# Fitting a helical minibinder to a plant J domain

The target is a J domain-containing protein from the Solanoideae, a subfamily of the nightshades, and the sequence used here may be only part of the full protein. J domains are best known for stimulating Hsp70 chaperones through a conserved histidine-proline-aspartate (HPD) motif.

Target sequence: MECNRDEAIRAKGIAEQKLMENDISGAHKFALKAQKMYPGLDGLSQFMEVVNVYVAHEKKTRGEVDLYGVLALDPSADDEAVRKQYKKLALALHPDKNKSVGADGAFKIVSEAWSVLYDRSKRAMTEKKRATTNEGVKKPTTTYSRKKKKGESSSH

Starting binder, 78 residues: QMTLETLIAYVEEDFEFMAIELKELLKRVRSGGSPEAIRERFERFIDMAKETAEELEEDYEEFERSERERRERERREQ

The two are predicted to dock like this:
């Protein structure tokens, strides 16, 4: 008869293999099994952080990745909450800090979700400033119109 | 509430996070991405550094407030 720790080690190994095979639901199932058997198993909490990202990434809303779901956030989260959650996940997942199977892929998924949400926020701020400038102030636009136009380059 | 040990832990976390962000910025620069992509990465890093600095200032202010309250409590108990 094997102890719960030995069974948890086997379950984690199966979960790791399933993750490498891109069987996300199987990886999640066996990671949860390992956690139930021996919650303090070495490296298991780090591996769970990884698996949870892949699980969230597979959940699609209308065929698109749920970016807030990848960050474990409600869609009503504001920009500060998004940034703080990204910071937390980056610290938990970056391959320099997390040596679990799949950590690099999980970090890329989280980083991409953050990148998209950051870009949306920056574009919203830019549109807000442009609308305010156009409506409220008569200012010469010649000082920057040649090099800075809203339809050009990302610096816009 | 905010102890010196807690403040130190937050500062260390901020440093580690910014190190990660700097490594990712440098990876993009070294890969020779488009000038636009590189500029966006620099802008993102600078924005994160500013936000991190603001958080550190808030944490320090909370630490000072906590220390002031602790000293007043100790004075009243004497």
């Amino acid at each position: 008869m094997e102890c719960n720790r030995d069974e948890a080690i086997r379950a984690k190994g199966i979960a790791e293999q399933k993750l490498m095979e891109n069987d996300i639901s199987g990886a999640h199932k066996f990671a949860l099994k390992a956690q139930k058997m021996y919650p303090g198993l070495d490296g298991l909490s780090q591996f769970m952080e990884v698996v949870n990202v892949y699980v969230a990434h597979e959940k699609k809303t209308r065929g698109e990745v749920d970016l807030y779901g990848v960050l474990a956030l409600d869609p009503s989260a504001d920009d500060e909450a998004v940034r703080k959650q990204y910071k937390k996940l980056a610290l938990a997942l970056h391959p320099d800090k997390n040596k679990s199977v799949g950590a690099d892929g999980a970090f890329k998924i989280v980083s991409e979700a953050w990148s998209v949400l950051y870009d949306r926020s920056k574009r919203a701020m830019t549109e807000k400033k442009r609308a305010t400038t156009n409506e409220g102030v008569k200012k010469p636009t010649t000082t920057y119109s040649r090099k800075k136009k809203k339809g050009e380059s990302s610096s816009h | 509430q905010m102890t010196l040990e807690t403040l130190i832990a937050y500062v260390e976390e901020d440093f580690e996070f910014m190190a990660i962000e700097l490594k990712e910025l440098l990876k993009r620069v070294r890969s020779g991405g488009s000038p636009e992509a590189i500029r966006e990465r620099f802008e993102r890093f600078i924005d994160m550094a500013k936000e991190t600095a603001e958080e550190l200032e808030e944490d320090y202010e909370e630490f000072e407030r906590s220390e002031r309250e602790r000293r007043e409590r100790e004075r009243r108990e004497q």

The site spans the target's HPD loop, which carries H94, D96 and K97, and the helices on either side. One side presents R83, Y86, K87, A90 and L91, and the other F107, W114, S115, Y118, D119 and K122. The binder lays its helices 1 and 2 across this surface.

All structures and binding outcomes here come from computational prediction, and none from measurement. Every mutation is in the binder. Each mutant is compared with the parent sequence, the best design up to that point, which is replaced only when a mutant ranks higher.

## Helix 1 and the surface beside the HPD loop

E16->K/I20->T/E24->F/E51->K ranks far lower than the starting design. In the parent, binder E16 and E51 form salt bridges with target K97 and R83. Binder I20 nestles against target L91, H94 and F107, while binder E24 hydrogen-bonds to that histidine and leans on the phenylalanine. The mutant cannot be placed reliably, so its contacts are unknown. Putting lysines opposite positive charges is a plausible cause, but the mutations cannot be judged separately.

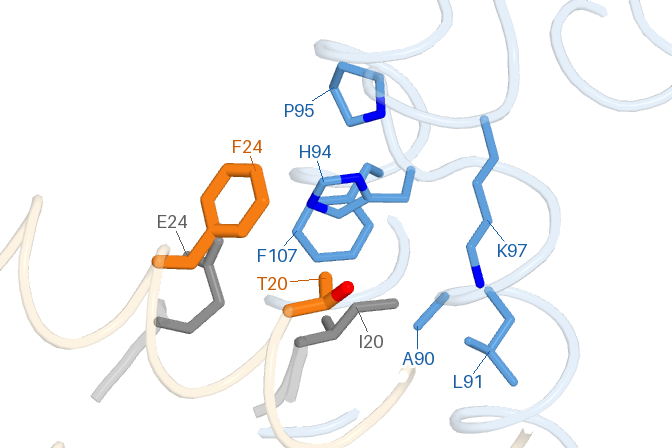
I20->T/E24->F near target L91, H94 and F107, with old side chains in gray, new ones in orange and target residues in blue. These views use one predicted model apiece and draw its polar contacts as dashes; the discussion ignores those that don't recur across predictions.

With F17->W/K23->E, the modelled interaction becomes much weaker. The parent's F17 lies against target Y86, K87, A90 and L91, and its K23 pairs with target D96. No dependable binding mode emerges for the mutant. Tryptophan may be too bulky for the space, glutamate may repel the aspartate, or both may contribute.

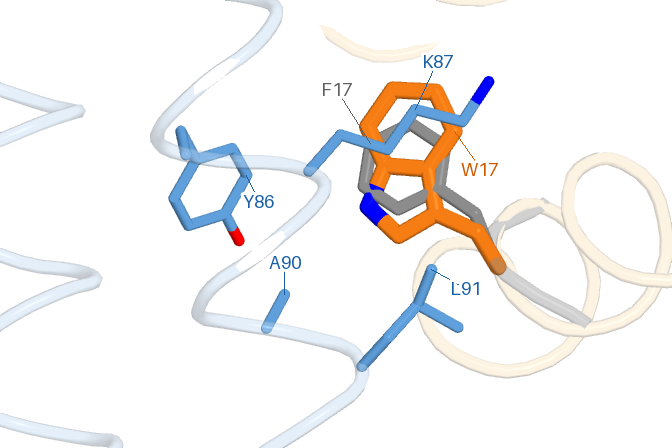
F17->W overlaid on the parent's pose, with target Y86, K87, A90 and L91.

I20->M/E24->M/E36->S/D47->V is expected to hurt badly. Binder E36 has no lasting contact to lose, but binder D47 hydrogen-bonds to target Y118 and pairs with target K122, and valine can do neither. Methionine at 24 likewise cannot stand in for the glutamate that bonds to target H94, and methionine at 20 swaps a branched side chain for a flexible one. The mutant's placement is too uncertain to show which change matters.

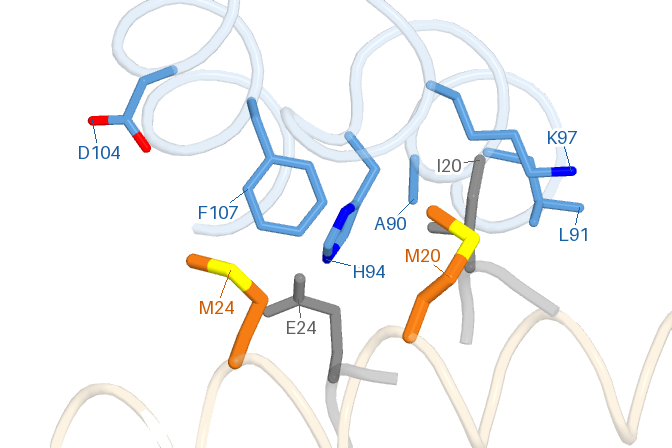
I20->M/E24->M beside target L91, H94 and F107.

F17->N ranks far below the parent. The asparagine hydrogen-bonds to the backbone of target K87 and still meets that residue and L91, but it no longer reaches target Y86 or A90. The binder shifts, and its M48 loses contact with target W114. This single mutation suggests that a small polar group, even with a new hydrogen bond, cannot replace the broad nonpolar face of the ring.

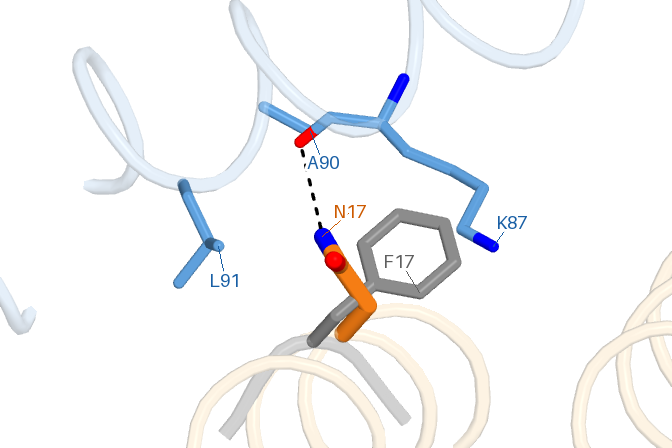
F17->N near target K87, A90 and L91, with the parent overlaid on the mutant's pose.

## The charged rim of the site

E21->Q/E55->L weakens the modelled interaction. Binder Q21 keeps the hydrogen bond to target Y86, though it no longer lies closely against the ring. Binder L55 only grazes target R83, where glutamate formed salt bridges with both R83 and K87. In the shifted pose, binder R44 gains a salt bridge to target D119 and binder M48 leaves target Y86. Losing the negative charge at 55 is a likely cost, although the pair does not isolate it.

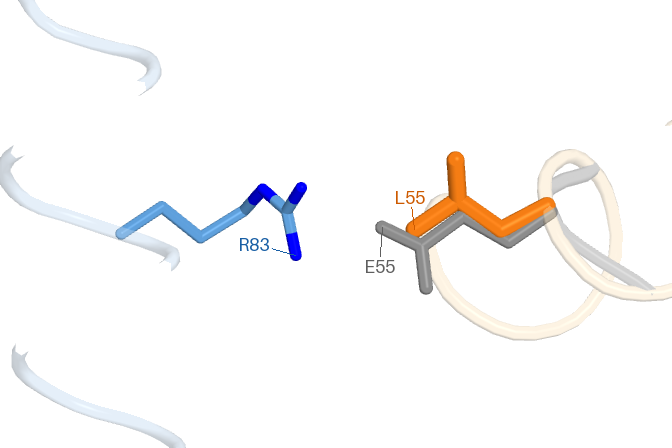
E55->L beside target R83, with the parent overlaid on the mutant's pose.

A large drop in rank follows E16->K/E36->K/E51->S/E55->Q. Binder K16 gives up the salt bridge to target K97 and merely brushes target L91, while position 36 stays out of contact. Binder S51 still rests against target R83 and Q55 skims it, but the salt bridges from both positions are gone. The binder moves, bringing its D47 closer against target Y118. Removing so much negative charge probably suits this lysine- and arginine-rich surface poorly.

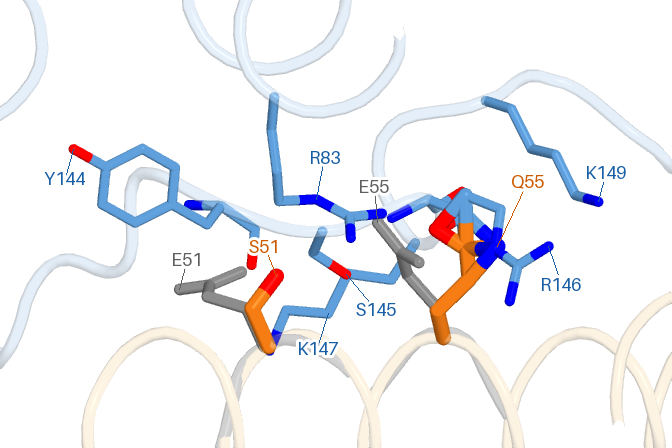
E51->S/E55->Q near target R83 and R146, with the parent overlaid on the mutant's pose.

K23->N leaves the ranking about where it was. The salt bridge to target D96 disappears, and the asparagine makes only glancing contact with target H94. That ion pair seems dispensable, perhaps because water competes well for charges at the edge of an interface.

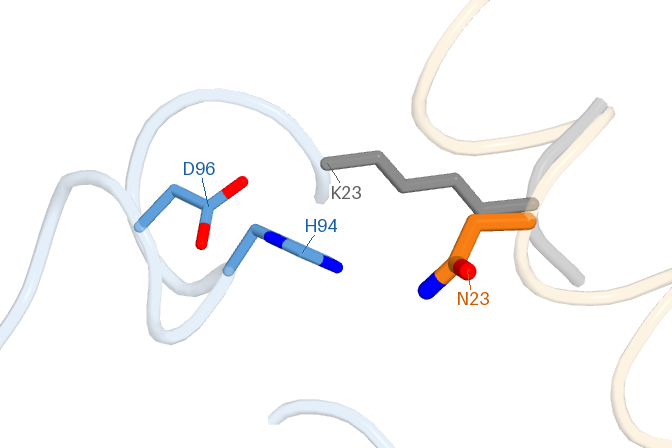
K23->N beside target H94 and D96.

## Helix 2 and the surface around the target's W114

M48->L is expected to help. The methionine lies against target Y86 and W114, whereas the leucine keeps W114 and meets target R83 in place of Y86. The pose adjusts, and binder D47 settles against target Y118. Leucine is similarly hydrophobic but branched and less flexible, which may seat helix 2 more snugly. This mutant becomes the parent sequence.

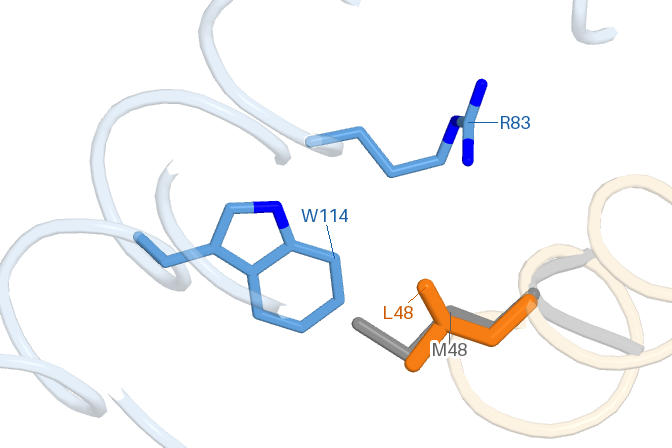
M48->L near target R83 and W114, with the parent overlaid on the mutant's pose.

R44->E/E54->R ranks higher than that new parent. There, binder R44 lies along target W114 and Y118, hydrogen-bonds to S115 and pairs with D119. Glutamate keeps the aromatic contacts and the bond to S115, and trades the salt bridge for a hydrogen bond to W114. As the pose shifts, binder R41 takes over target D119 and binder D47 pairs with target K122, while binder E24 loses its bond to target H94.

Binder position 54, previously out of contact, now holds an arginine close to target R83, which looks unfavorable. The rearranged polar network around 44 is thus the more inviting explanation, but neither mutation is tested alone. Both are carried forward.

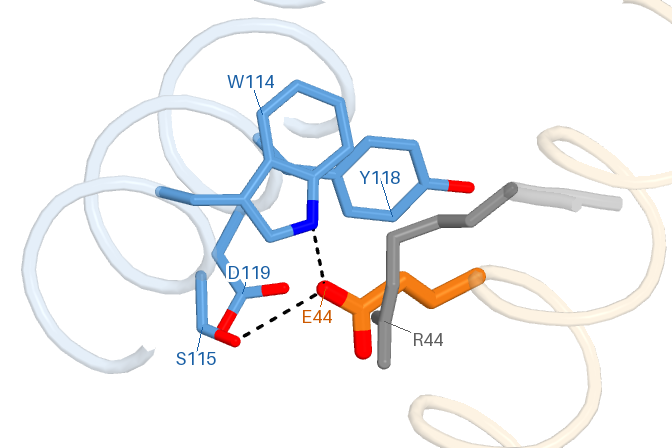
R44->E among target W114, S115, Y118 and D119.

E43->D/E44->K/L48->N/E55->N is expected to hurt. Binder position 43 remains in faint contact with target Y118. Binder K44 keeps the aromatic contacts and the bond to target S115 and pairs with target D119, but it no longer hydrogen-bonds to W114. Binder N48 bonds to target R83 while setting a polar group against W114, and binder N55 drops its salt bridges to target R83 and K87. The pose changes, also breaking the pairs of binder R41 with target D119 and binder E51 with target R83. The new polar contacts apparently fail to repay these losses.

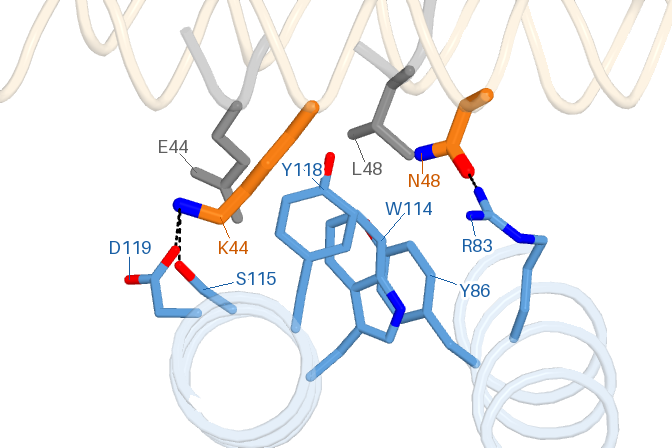
E44->K/L48->N with target R83, W114, S115, Y118 and D119.

## The edges of the interface

A19->R/R28->N makes no appreciable difference to the modelled interaction. Binder R19 reaches target D96 for a new salt bridge, and position 28 loses a faint contact with target S115. Binder E16 also draws closer to target L91 and K97, and binder E24 regains its bond to target H94. The contacts do not explain why these additions bring no gain, though the result fits the idea that pairing with D96 is worth little.

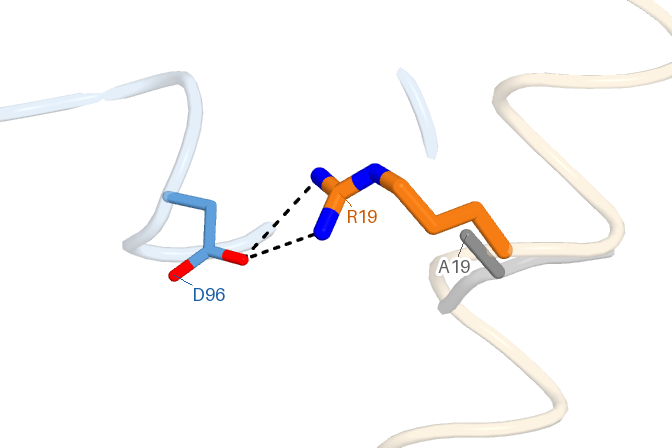
A19->R beside target D96.

Y10->D ranks level with the parent. Neither side chain keeps up a contact with the target, which probably explains why such a large chemical change is tolerated.

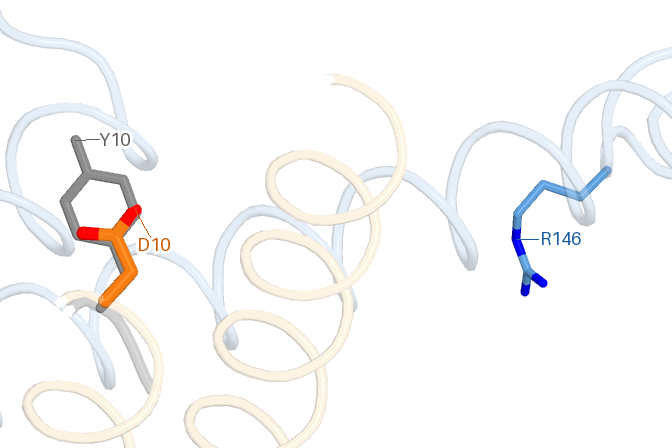
Y10->D with target R146.

E40->R is expected neither to help nor to hurt. The parent's glutamate sits near the like-charged target D119, and arginine removes that mismatch but only just reaches the aspartate. Relieving the repulsion appears insufficient by itself, and the parent keeps E40.

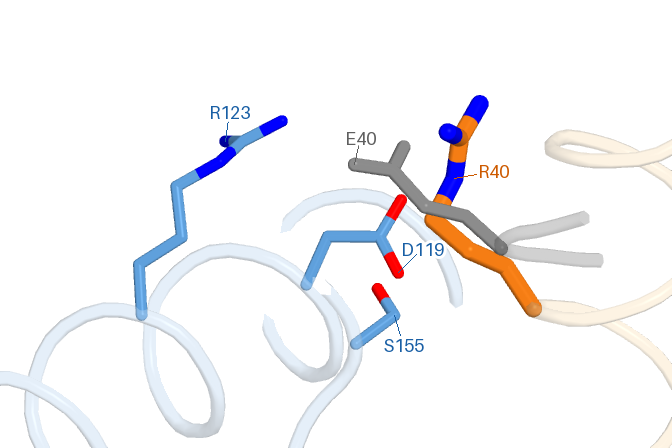
E40->R near target D119 and R123.

For M2->I/E55->D, the rank is again essentially unchanged. Binder position 2 lies in a loop without steady target contact, and binder D55 preserves the salt bridges to target R83 and K87. Every earlier mutant that neutralized 55 ranks lower, albeit with other mutations present, so charge may matter more here than side-chain length.

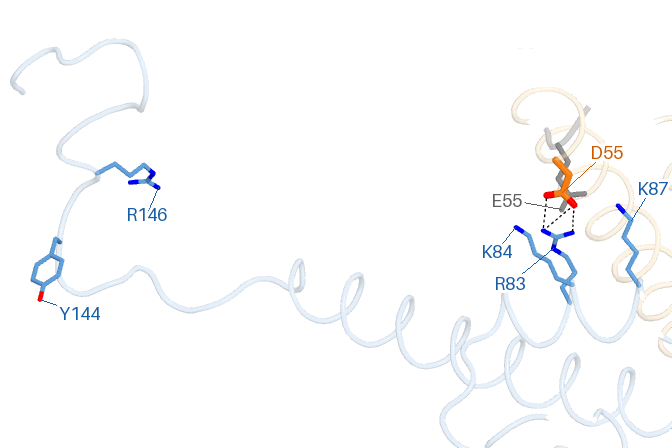
E55->D facing target R83, K84 and K87.

The modelled interaction holds steady with E43->M/D59->Y. Binder position 43 goes from skimming target Y118 to forming a backbone hydrogen bond with it, and binder Y59 reaches just far enough to brush target K87. Binder R54 is no longer close to target R83. These peripheral changes seem too small to matter, and neither mutation is kept.

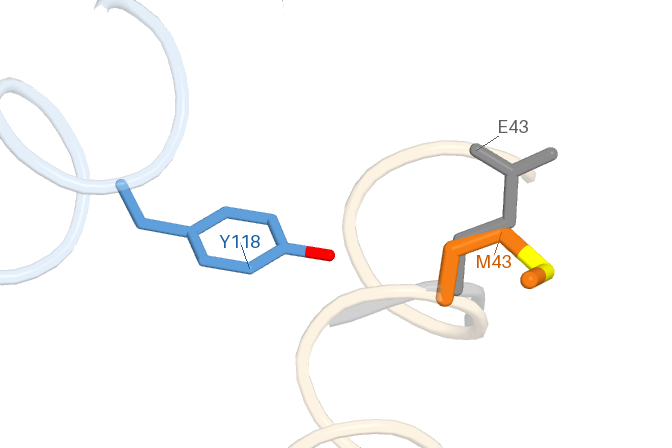
E43->M beside target Y118.

## Helix 1 against the target's L91 and H94

F17->D ranks far lower. It removes the ring that covers target Y86, K87, A90 and L91, and the mutant finds no well-defined position on the target. Although that lysine could in principle pair with aspartate, the patch is largely nonpolar, and burying a charge there is probably costly. The result agrees with the asparagine mutant.

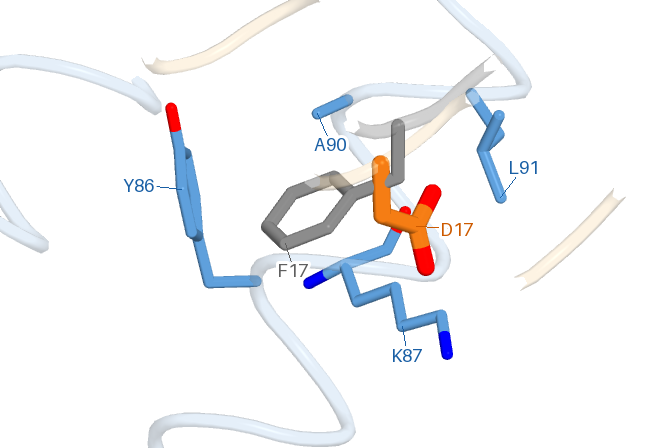
F17->D overlaid on the parent's pose, with target Y86, K87, A90 and L91.

E16->D/F17->H/I20->V/R54->E greatly weakens the modelled interaction. Aspartate shortens the binder's reach toward target K97, histidine offers a smaller and more polar ring at 17, and valine trims the side chain facing target L91, H94 and F107. Glutamate at 54 removes a positive charge near target R83, but the prediction is too uncertain to show any new contacts. Position 17 is a natural suspect given its single mutants, though the others may share the blame.

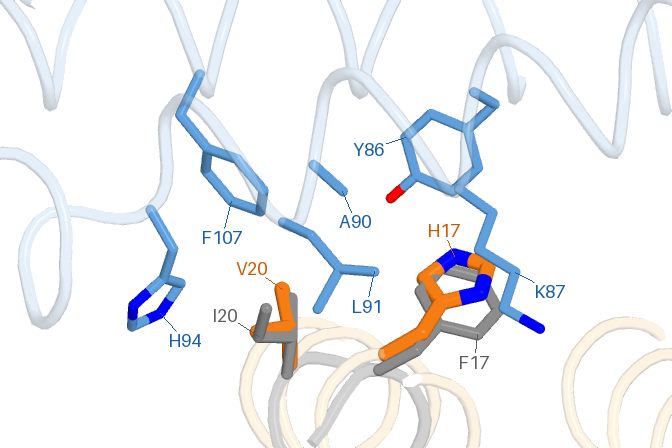
F17->H/I20->V overlaid on the parent's pose, with target Y86, L91, H94 and F107.

I20->N ranks below the parent. The asparagine stays against target H94 but loses isoleucine's contacts with target L91 and F107, while binder E16 moves against L91. Position 20 therefore seems to need a hydrophobic side chain that spans this patch, although the penalty is smaller than for asparagine at 17.

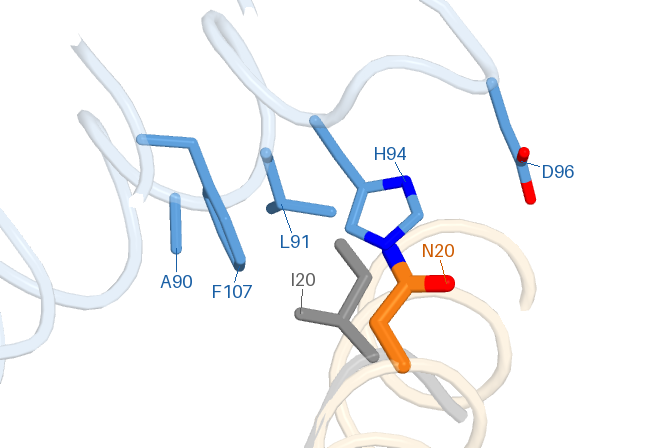
I20->N among target L91, H94 and F107.

## Helix 2 from the target's D119 to its R83

E21->Q/E40->R/E51->G/E55->D strengthens the modelled interaction. Binder Q21 retains both the hydrogen bond and the close contact with target Y86. Binder R40 now forms a salt bridge with target D119 and bonds to the backbone of target S115. Binder G51 exchanges glutamate's salt bridge to target R83 for a backbone hydrogen bond. Binder D55 keeps its pairing with target R83 and K87, despite lying near the like-charged target E80. Elsewhere, binder L48 gains contact with target Y86, and binder E58 pairs with target K84.

The mutations at 40 and 55 brought no gain in earlier mutants, and the one at 21 appeared in a pair that ranked lower. Removing the side chain at 51 may let helix 2 settle closer, but that change is never isolated, so the credit belongs to the combination. All four mutations are kept.

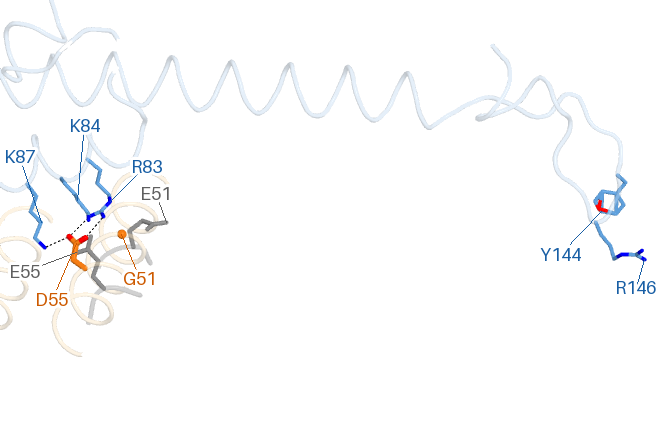
E51->G/E55->D near target R83, K84 and K87.

## What the target wants from a binder

The best design overall carries E21->Q/E40->R/R44->E/M48->L/E51->G/E54->R/E55->D. It ranks far higher than the starting design, and its interface is predicted with confidence.

Final binder: QMTLETLIAYVEEDFEFMAIQLKELLKRVRSGGSPEAIRRRFEEFIDLAKGTARDLEEDYEEFERSERERRERERREQ

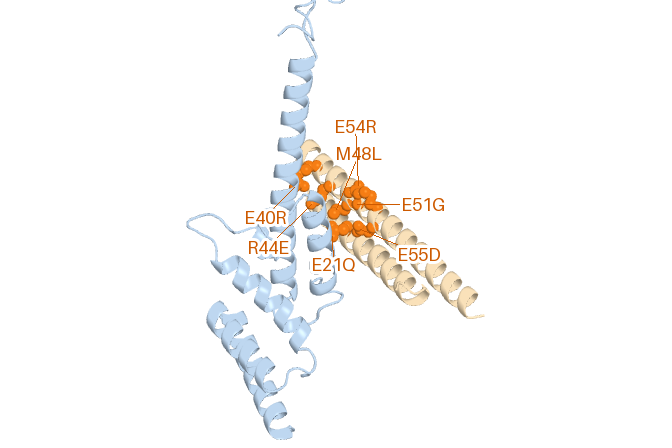
The whole final complex, with the target in pale blue, the binder in pale orange and side chains that differ from the start as orange spheres.

The predictions favor a hydrophobic center. Binder position 17 does best with phenylalanine against target Y86, K87, A90 and L91, and position 20 with isoleucine beside target H94 and F107. At 48, leucine is preferred to methionine against target R83, Y86 and W114.

Around that center, the favored design matches polar groups to their neighbors. Binder Q21 bonds to target Y86, and binder E44 to target W114 and S115. Binder D47 engages target Y118 and K122, while binder R40 pairs with target D119. Acidic binder residues at 14, 16, 55 and 58 face the target's K87, K97, R83 and K84, with either aspartate or glutamate serving at 55. Binder G51 offers a backbone bond to target R83, and binder R54 pairs with target E80. Support for these choices comes mostly from combined mutations or from contacts alone, so it is less firm.

The predictions argue against small polar or charged residues at 17, polar replacements at 20, and broad removal of the negative charge facing the target's basic side chains. They show little reward for pairing with target D96 or for changing positions that hardly reach the target.